Designing a minibinder against a DUF2255 family protein

An arginine in one of the target's loops stands out at this site, with the acidic side chains of the starting binder gathered around it. The target is a DUF2255 family protein from the Terrabacteria group, possibly a single domain of it, and the binder is a helical protein of 90 residues. Every structure and outcome here is computed, and none has been tested in the laboratory.

Target sequence: MGAWTEDELRRIDGVQELAIAPVRRNGELRRATPIWVVRVDDDLYVRAAYGANKGWHGVARSSHQAQIRAGGVQKDVAIEDADAAVNDAVDAAYRTKYGHYASIVDSINDAEHRTTTLRLVP

Starting binder: MKEEIRKRMQERVKEFKEMYEEELEAEGGKDEELKEILKQIDKLEEIVERVNDENIKRTLEELQFSMAFIEDEGEKFLVRMVIELLSQLV

Predicted complex (target, then binder):
Amino acid sequence: MGAWTEDELRRIDGVQELAIAPVRRNGELRRATPIWVVRVDDDLYVRAAYGANKGWHGVARSSHQAQIRAGGVQKDVAIEDADAAVNDAVDAAYRTKYGHYASIVDSINDAEHRTTTLRLVP
Amino acid sequence: MKEEIRKRMQERVKEFKEMYEEELEAEGGKDEELKEILKQIDKLEEIVERVNDENIKRTLEELQFSMAFIEDEGEKFLVRMVIELLSQLV
Repeated sequence: MGAWTEDELRRIDGVQELAIAPVRRNGELRRATPIWVVRVDDDLYVRAAYGANKGWHGVARSSHQAQIRAGGVQKDVAIEDADAAVNDAVDAAYRTKYGHYASIVDSINDAEHRTTTLRLVP
Repeated sequence: MKEEIRKRMQERVKEFKEMYEEELEAEGGKDEELKEILKQIDKLEEIVERVNDENIKRTLEELQFSMAFIEDEGEKFLVRMVIELLSQLV
């Protein structure tokens, strides 16, 4: 089981966007998409602002693998569906980190978008 | 407050522009879709620079209308953030 170092968590949480490049079915990386990322304890989570199983999210969920870049960290990660038990904590992390975008955070924390939550596993 | 909002918009545009420029460079400068995305981001950068009390409602209407025609997820998210920040000034 891979674990993020504290330095990695701090660097990634300290930037606004993470570039995610999921692995396609043919083994090639999909072009990176800038998305939001949040830290909860020692884990990193992402949600799909435009709904489940579209674009980067669909590819990531299907292959379970992506390369990420954020805060000077570049790493291949496994992609896991998050346990629903983390949703309240992930909601709070989005509100803390991105609160200026109140309408967007309201959307990304709604019932539909909660179902898109993925954990990034180093 | 007003200048803080413009600065936040400019920071988002700059960050996204840099991420897409990195991708284009990695593709050897040949990806036409990335070139088009960067042209649109350049236009957004100019919009953010020029927005003022006289044009902000028109600017919001134009950006909101454009959302339906944006295919790239990252570009769409950038415009959405700009719309959200501009809406705070109205």

The arginine is target R31. The binder's first helix lies across target E17, A19 and P34, while its fourth meets target W36, Y50, Y101 and I104. All mutations are in the binder, and each variant is compared with the baseline, the best design up to that point.

Variant 1. Changing E to R at position 23, E to L at 73 and E to L at 84 gives what is expected to be a much weaker binder. The original glutamates form salt bridges with target R69 (position 23) and R30 (73), and hydrogen bonds to the backbone of target A102 and S103 (84). The new side chains cannot replace those bonds, but the model finds no reliable placement for this variant, so the cause is uncertain.

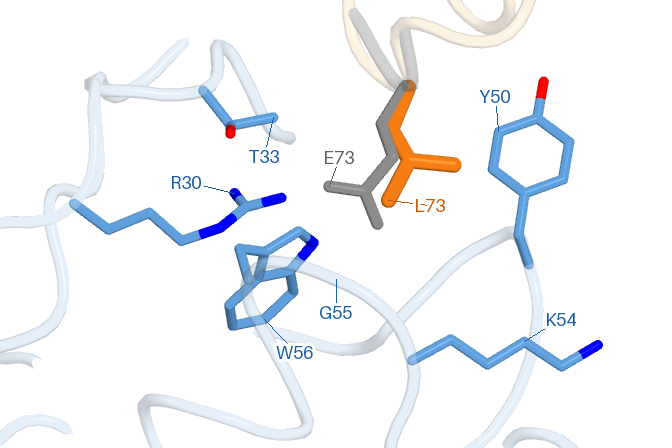
E to L at position 73, laid onto the baseline pose near target R30, G55 and W56, with the old side chain gray, the new one orange and target residues blue. Each close-up shows one of several predicted models, with close polar atoms joined by dashes; some don't hold up in repeat predictions, and the text doesn't count them.

Variant 2. With R to A at position 12, E to R at 73 and F to V at 77, a much weaker binder is again expected. Binder R12 can no longer pair with target E17, position 73 takes the same charge as its former partner, target R30, and valine offers less surface to target W36 and Y50. Any of these could matter, and the binding arrangement is too uncertain to tell.

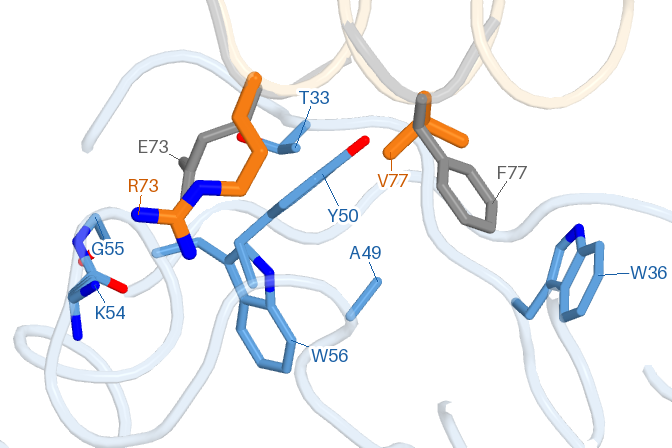
E to R at position 73 and F to V at 77, laid onto the baseline pose near target W36, Y50 and W56.

Variant 3. A to K at position 26 is expected to make a stronger binder. The alanine has no consistent contact, the lysine sits near the similarly charged target R69, and binder K76 loses a backbone hydrogen bond to target Y50. These contacts do not explain the gain. This variant becomes the baseline.

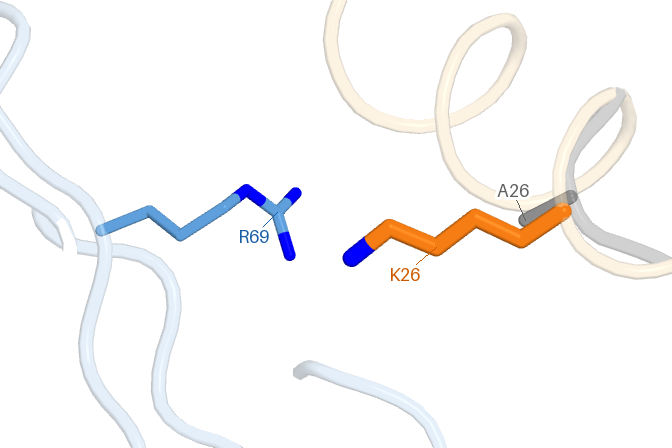
A to K at position 26, with target R69.

Variant 4. F to L at position 77 and E to D at 84 leave predicted binding about the same. Leucine keeps target W36 and reaches I35, giving up A49 and Y50. Aspartate loses the bond to the target's A102 backbone but bonds to both the backbone and side chain of S103. The exchanges may balance out, and neither mutation is kept.

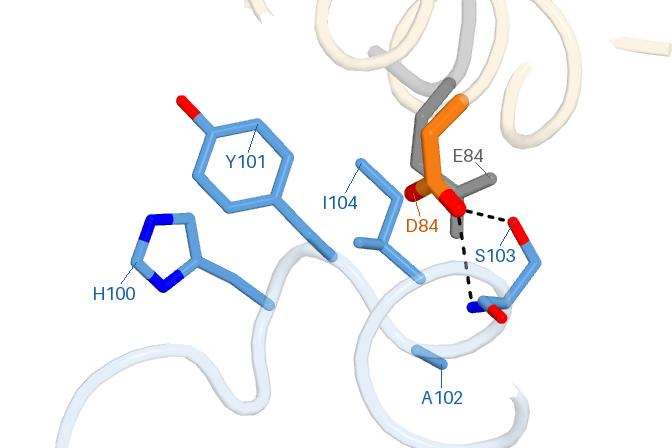
E to D at position 84, with target Y101, A102, S103 and I104.

Variant 5. R to I at position 80 is expected to yield a weaker binder. Both side chains touch target I104, but binder F77 now loses that contact, even as binder E84 gains a hydrogen bond to target S103. A branched, wholly nonpolar residue may fit poorly here.

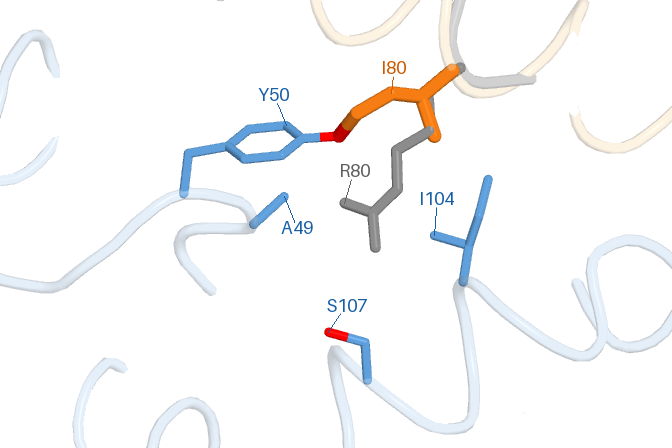
R to I at position 80, with target Y50, I104 and S107.

Variant 6. The combination of E to D at position 22 and L to K at 85 is also expected to be a weaker binder. In the baseline, binder E22 forms a salt bridge with target R69, which the shorter aspartate does not reach. Lysine stays against target Y101 and adds hydrogen bonds to H100, while binder R8 loses touch with that histidine. The new bonds may not repay the cost of placing a charge where leucine sits, though the two mutations cannot be separated.

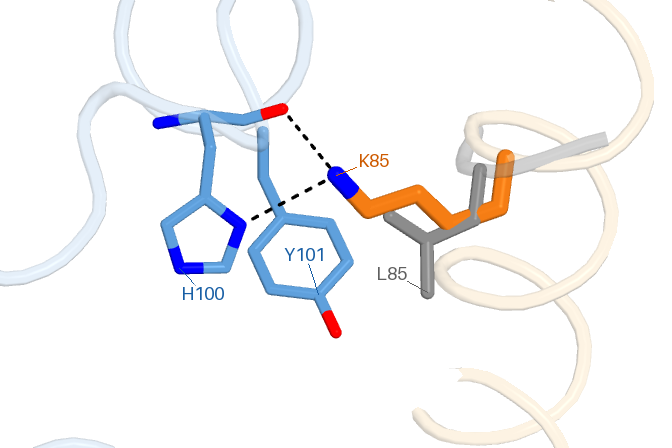
L to K at position 85, with target H100 and Y101.

Variant 7. F to L at position 77 and E to D at 84, now with L to V at 89, produce no clear change in expected binding. Leucine again meets target I35 and W36, and aspartate again bonds to target S103. Neither residue at position 89 holds a contact, consistent with its making little difference. The baseline stands.

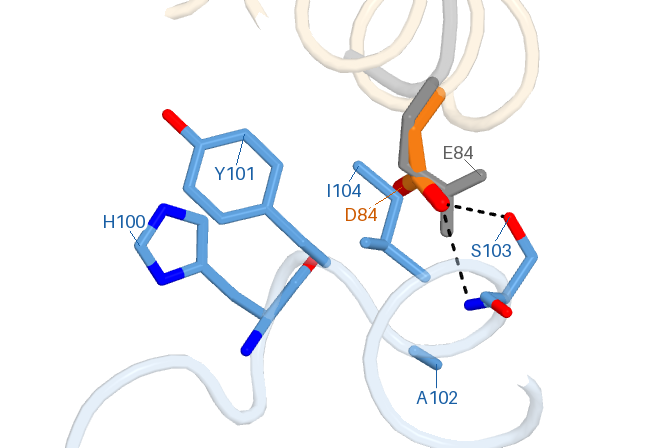
E to D at position 84, with target Y101, A102 and S103.

Variant 8. After M to V at position 19 and R to H at 80, the design is expected to be a stronger binder. Valine gives up target E17 but still covers target A19 and P34. Histidine keeps target I104 and adds a hydrogen bond to Y50, which a compact polar ring is well suited to do. Binder E23 also gains contact with target R31, and binder E84 a bond to target S103. Either mutation could be responsible, and both carry forward.

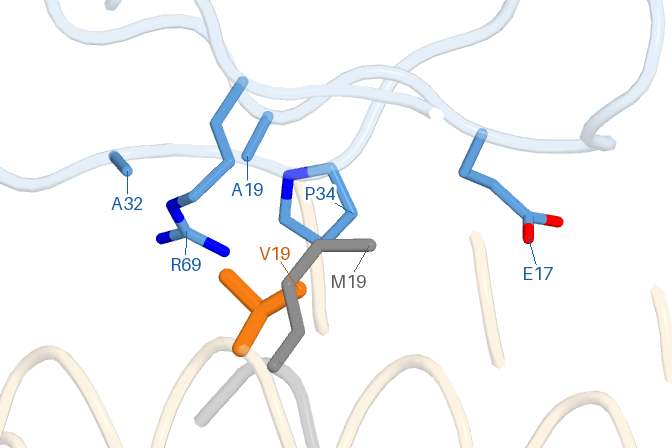
M to V at position 19, with target E17, A19 and P34.

Variant 9. F to L at position 16 with G to D at 74 is expected to give a much weaker binder. Leucine loses the phenylalanine's contact with target P34. Aspartate replaces a glycine that only grazes target T33 and P34, and forms a salt bridge with R31. Meanwhile binder V19, E22 and E23 lose contacts, suggesting that the first helix sits less snugly despite new hydrogen bonds elsewhere.

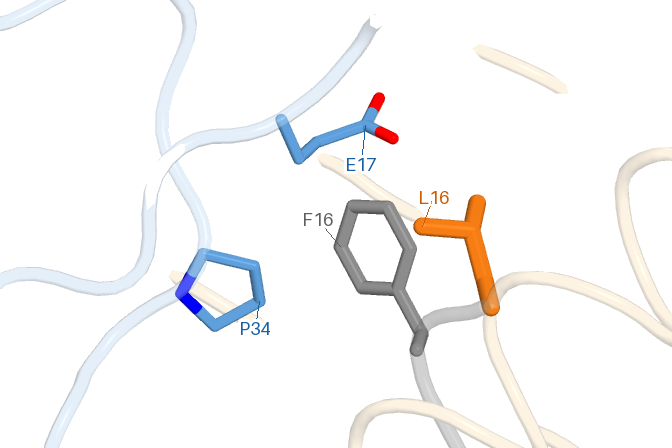
F to L at position 16, with target E17 and P34.

Variant 10. A much weaker binder is expected from F to Y at position 16 and E to R at 23. Tyrosine preserves the contacts with target E17 and P34. Arginine still touches target R31 but loses the glutamate's salt bridge to R69 and hydrogen bond to the A32 backbone. Placing a positive charge between target arginines is the likelier cause, although it is not tested alone.

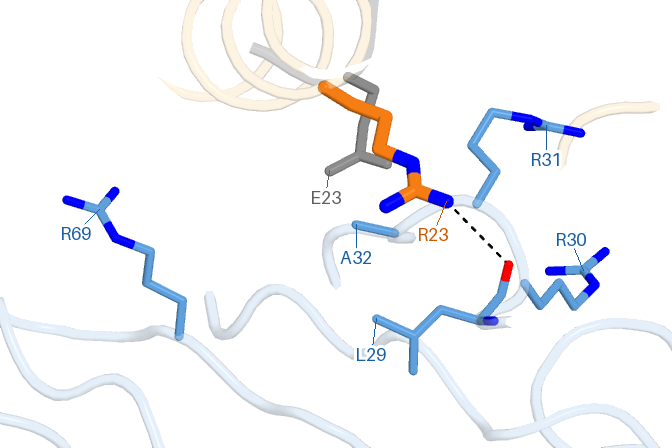
E to R at position 23, with target R31, A32 and R69.

Variant 11. E to K at position 84, on its own, is expected to make a much weaker binder. Lysine bonds to the side chain of target S103 and touches I104, but loses Y101 and the backbone bonds to A102 and S103. These residues begin a target helix, where exposed backbone NH groups generally welcome an acid and disfavor a positive charge, which probably explains the loss.

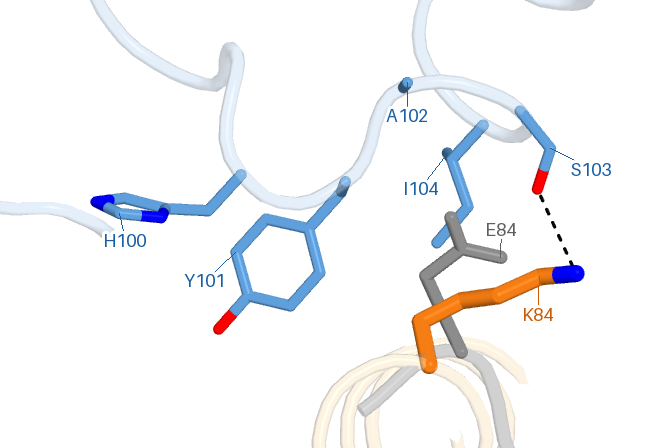
E to K at position 84, with target Y101, A102, S103 and I104.

Variant 12. Together, E to S at position 15, E to D at 73 and F to L at 77 are expected to produce a stronger binder. Serine hydrogen-bonds to target E17, replacing a like charge that only brushed it. Aspartate gives up the salt bridge to target R30 and the bond to the W56 backbone, and rests against Y50 and W56. Leucine trades target A49 for I35 and this time keeps Y50 and I104 along with W36. Earlier variants with this leucine show no gain, so the benefit may depend on its companions. All three mutations enter the baseline.

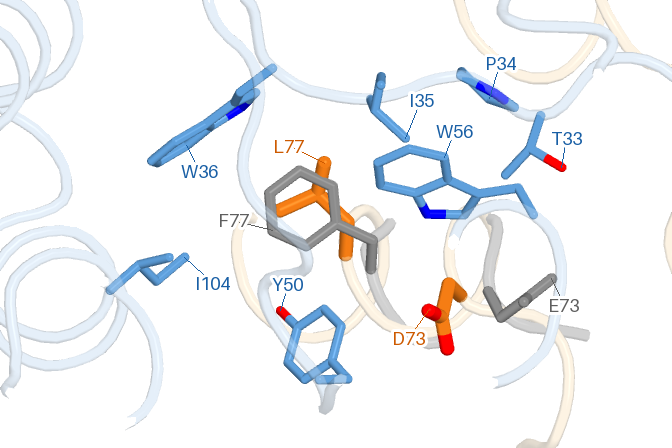
F to L at position 77 and E to D at 73, with target I35, W36, Y50, W56 and I104.

Variant 13. Expected binding holds roughly steady with E to A at position 22, D to N at 73 and E to S at 84. Alanine drops the salt bridge to target R69, asparagine keeps only target Y50, and serine keeps only target Y101. The contacts do not explain why this costs so little. The result suggests that position 22 need not be acidic, and that lysine at 84 does more harm than simply removing bonds. The baseline is unchanged.

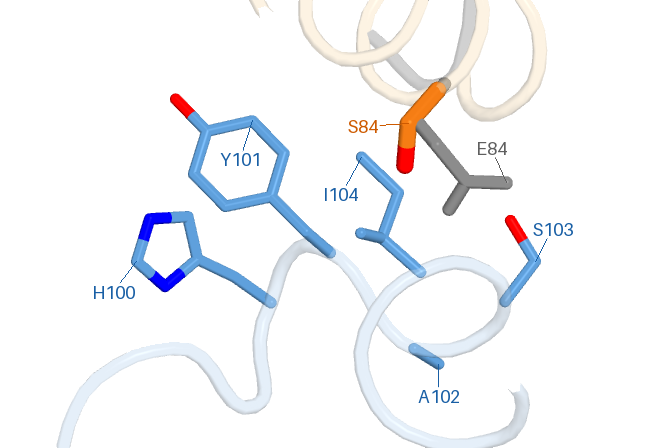
E to S at position 84, with target Y101, A102 and S103.

Variant 14. M to Y at position 67 is expected to bind about as well as the baseline. Tyrosine makes fuller contact with target Y50 than methionine does, while binder E84 slips away from target I104. The added aromatic contact brings no evident benefit and is not kept.

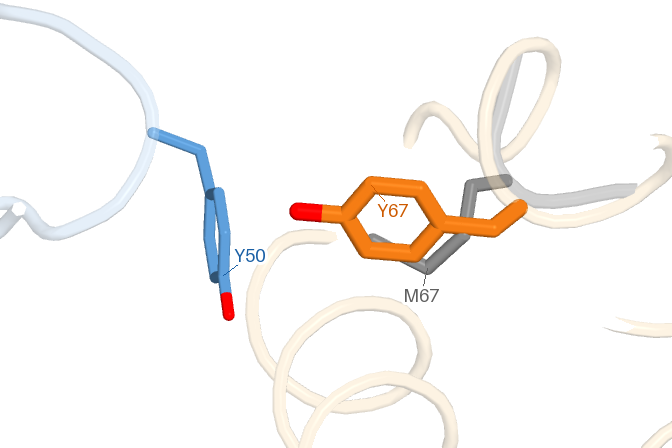
M to Y at position 67, with target Y50.

Variant 15. Y to M at position 20, L to E at 34 and L to V at 85 add up to what is expected to be a much weaker binder. Methionine still meets target P34, glutamate touches target R31 without forming a salt bridge, and valine scarcely reaches target Y101. Binder S15 and E23 lose their hydrogen bonds to target E17 and A32. Poorer packing may unsettle the first helix, but no single mutation can be blamed.

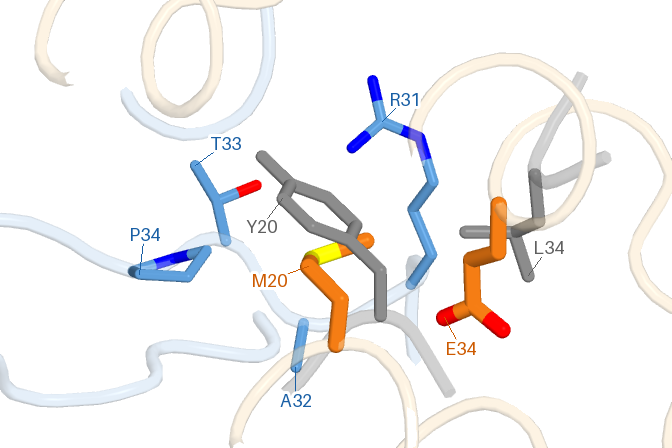
Y to M at position 20 and L to E at 34, with target R31 and P34.

Variant 16. With G to L at position 74 and H to W at 80, the design is expected to be a much weaker binder. Leucine presses against target T33 and P34. Tryptophan reaches target S107 and bonds to S103 in place of Y50. Binder L77, between them, loses target I35 and Y50, so the added bulk may hold this helix away from the surface.

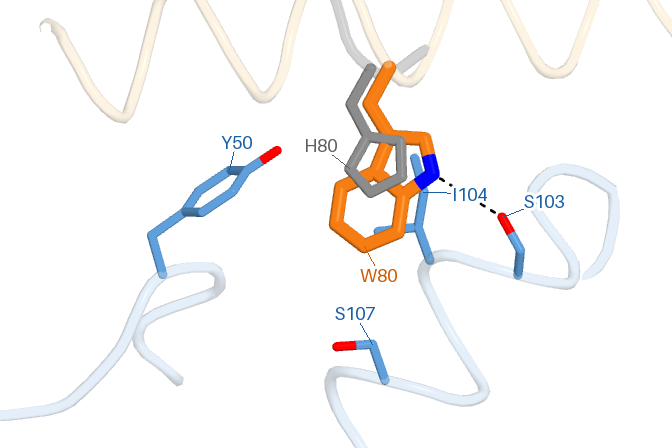
H to W at position 80, with target Y50, S103, I104 and S107.

Variant 17. R to M at position 12 and K to R at 26 make little difference to predicted binding. Methionine loses target Q16 and the salt bridge to E17, only skimming Y101, while arginine stays near target R69 as lysine does. That salt bridge appears dispensable here, and neither mutation is kept.

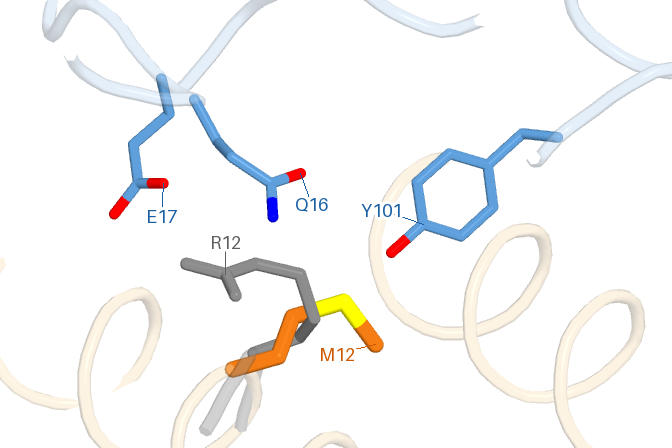
R to M at position 12, with target Q16, E17 and Y101.

The best design is variant 12, which is expected to be a much stronger binder than the start and has a confidently modelled interface. It carries E to S at position 15, M to V at 19, A to K at 26, E to D at 73, F to L at 77 and R to H at 80.

Final binder: MKEEIRKRMQERVKSFKEVYEEELEKEGGKDEELKEILKQIDKLEEIVERVNDENIKRTLEELQFSMAFIEDDGEKLLVHMVIELLSQLV

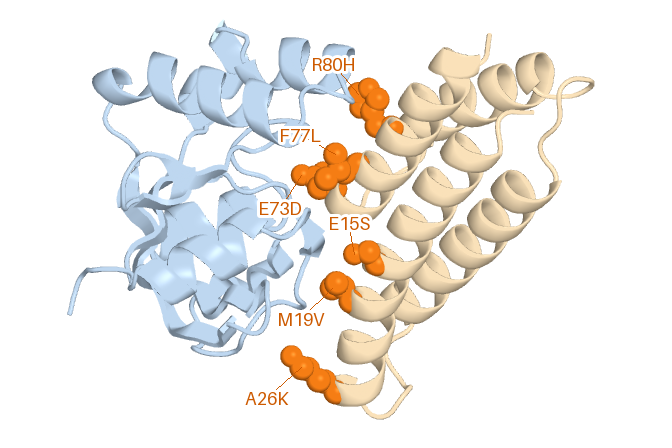
The final complex, with the target pale blue, the binder pale orange and the side chains that differ from the start as orange spheres.

The predictions favor a close-fitting nonpolar center with polar edges. On the binder's first helix, F16, V19 and Y20 cover target P34, and S15 bonds to target E17. Binder E23, E33 and D72 supply acids for target R31 and R69. Lysine is favored over alanine at position 26, for reasons that remain unclear.

On the binder's fourth helix, the predictions favor nonpolar L77, M81 and L85 along target W36, I104 and Y101, with D73 and H80 against target Y50. Position 84 accommodates glutamate, and in combinations aspartate or serine, beside target S103.

The clearest things to avoid are lysine at binder position 84 and isoleucine at 80. With less certainty, because they appear only in combinations, the predictions also disfavor arginine at 23, replacing G74, tryptophan at 80, and changes to F16 or L85.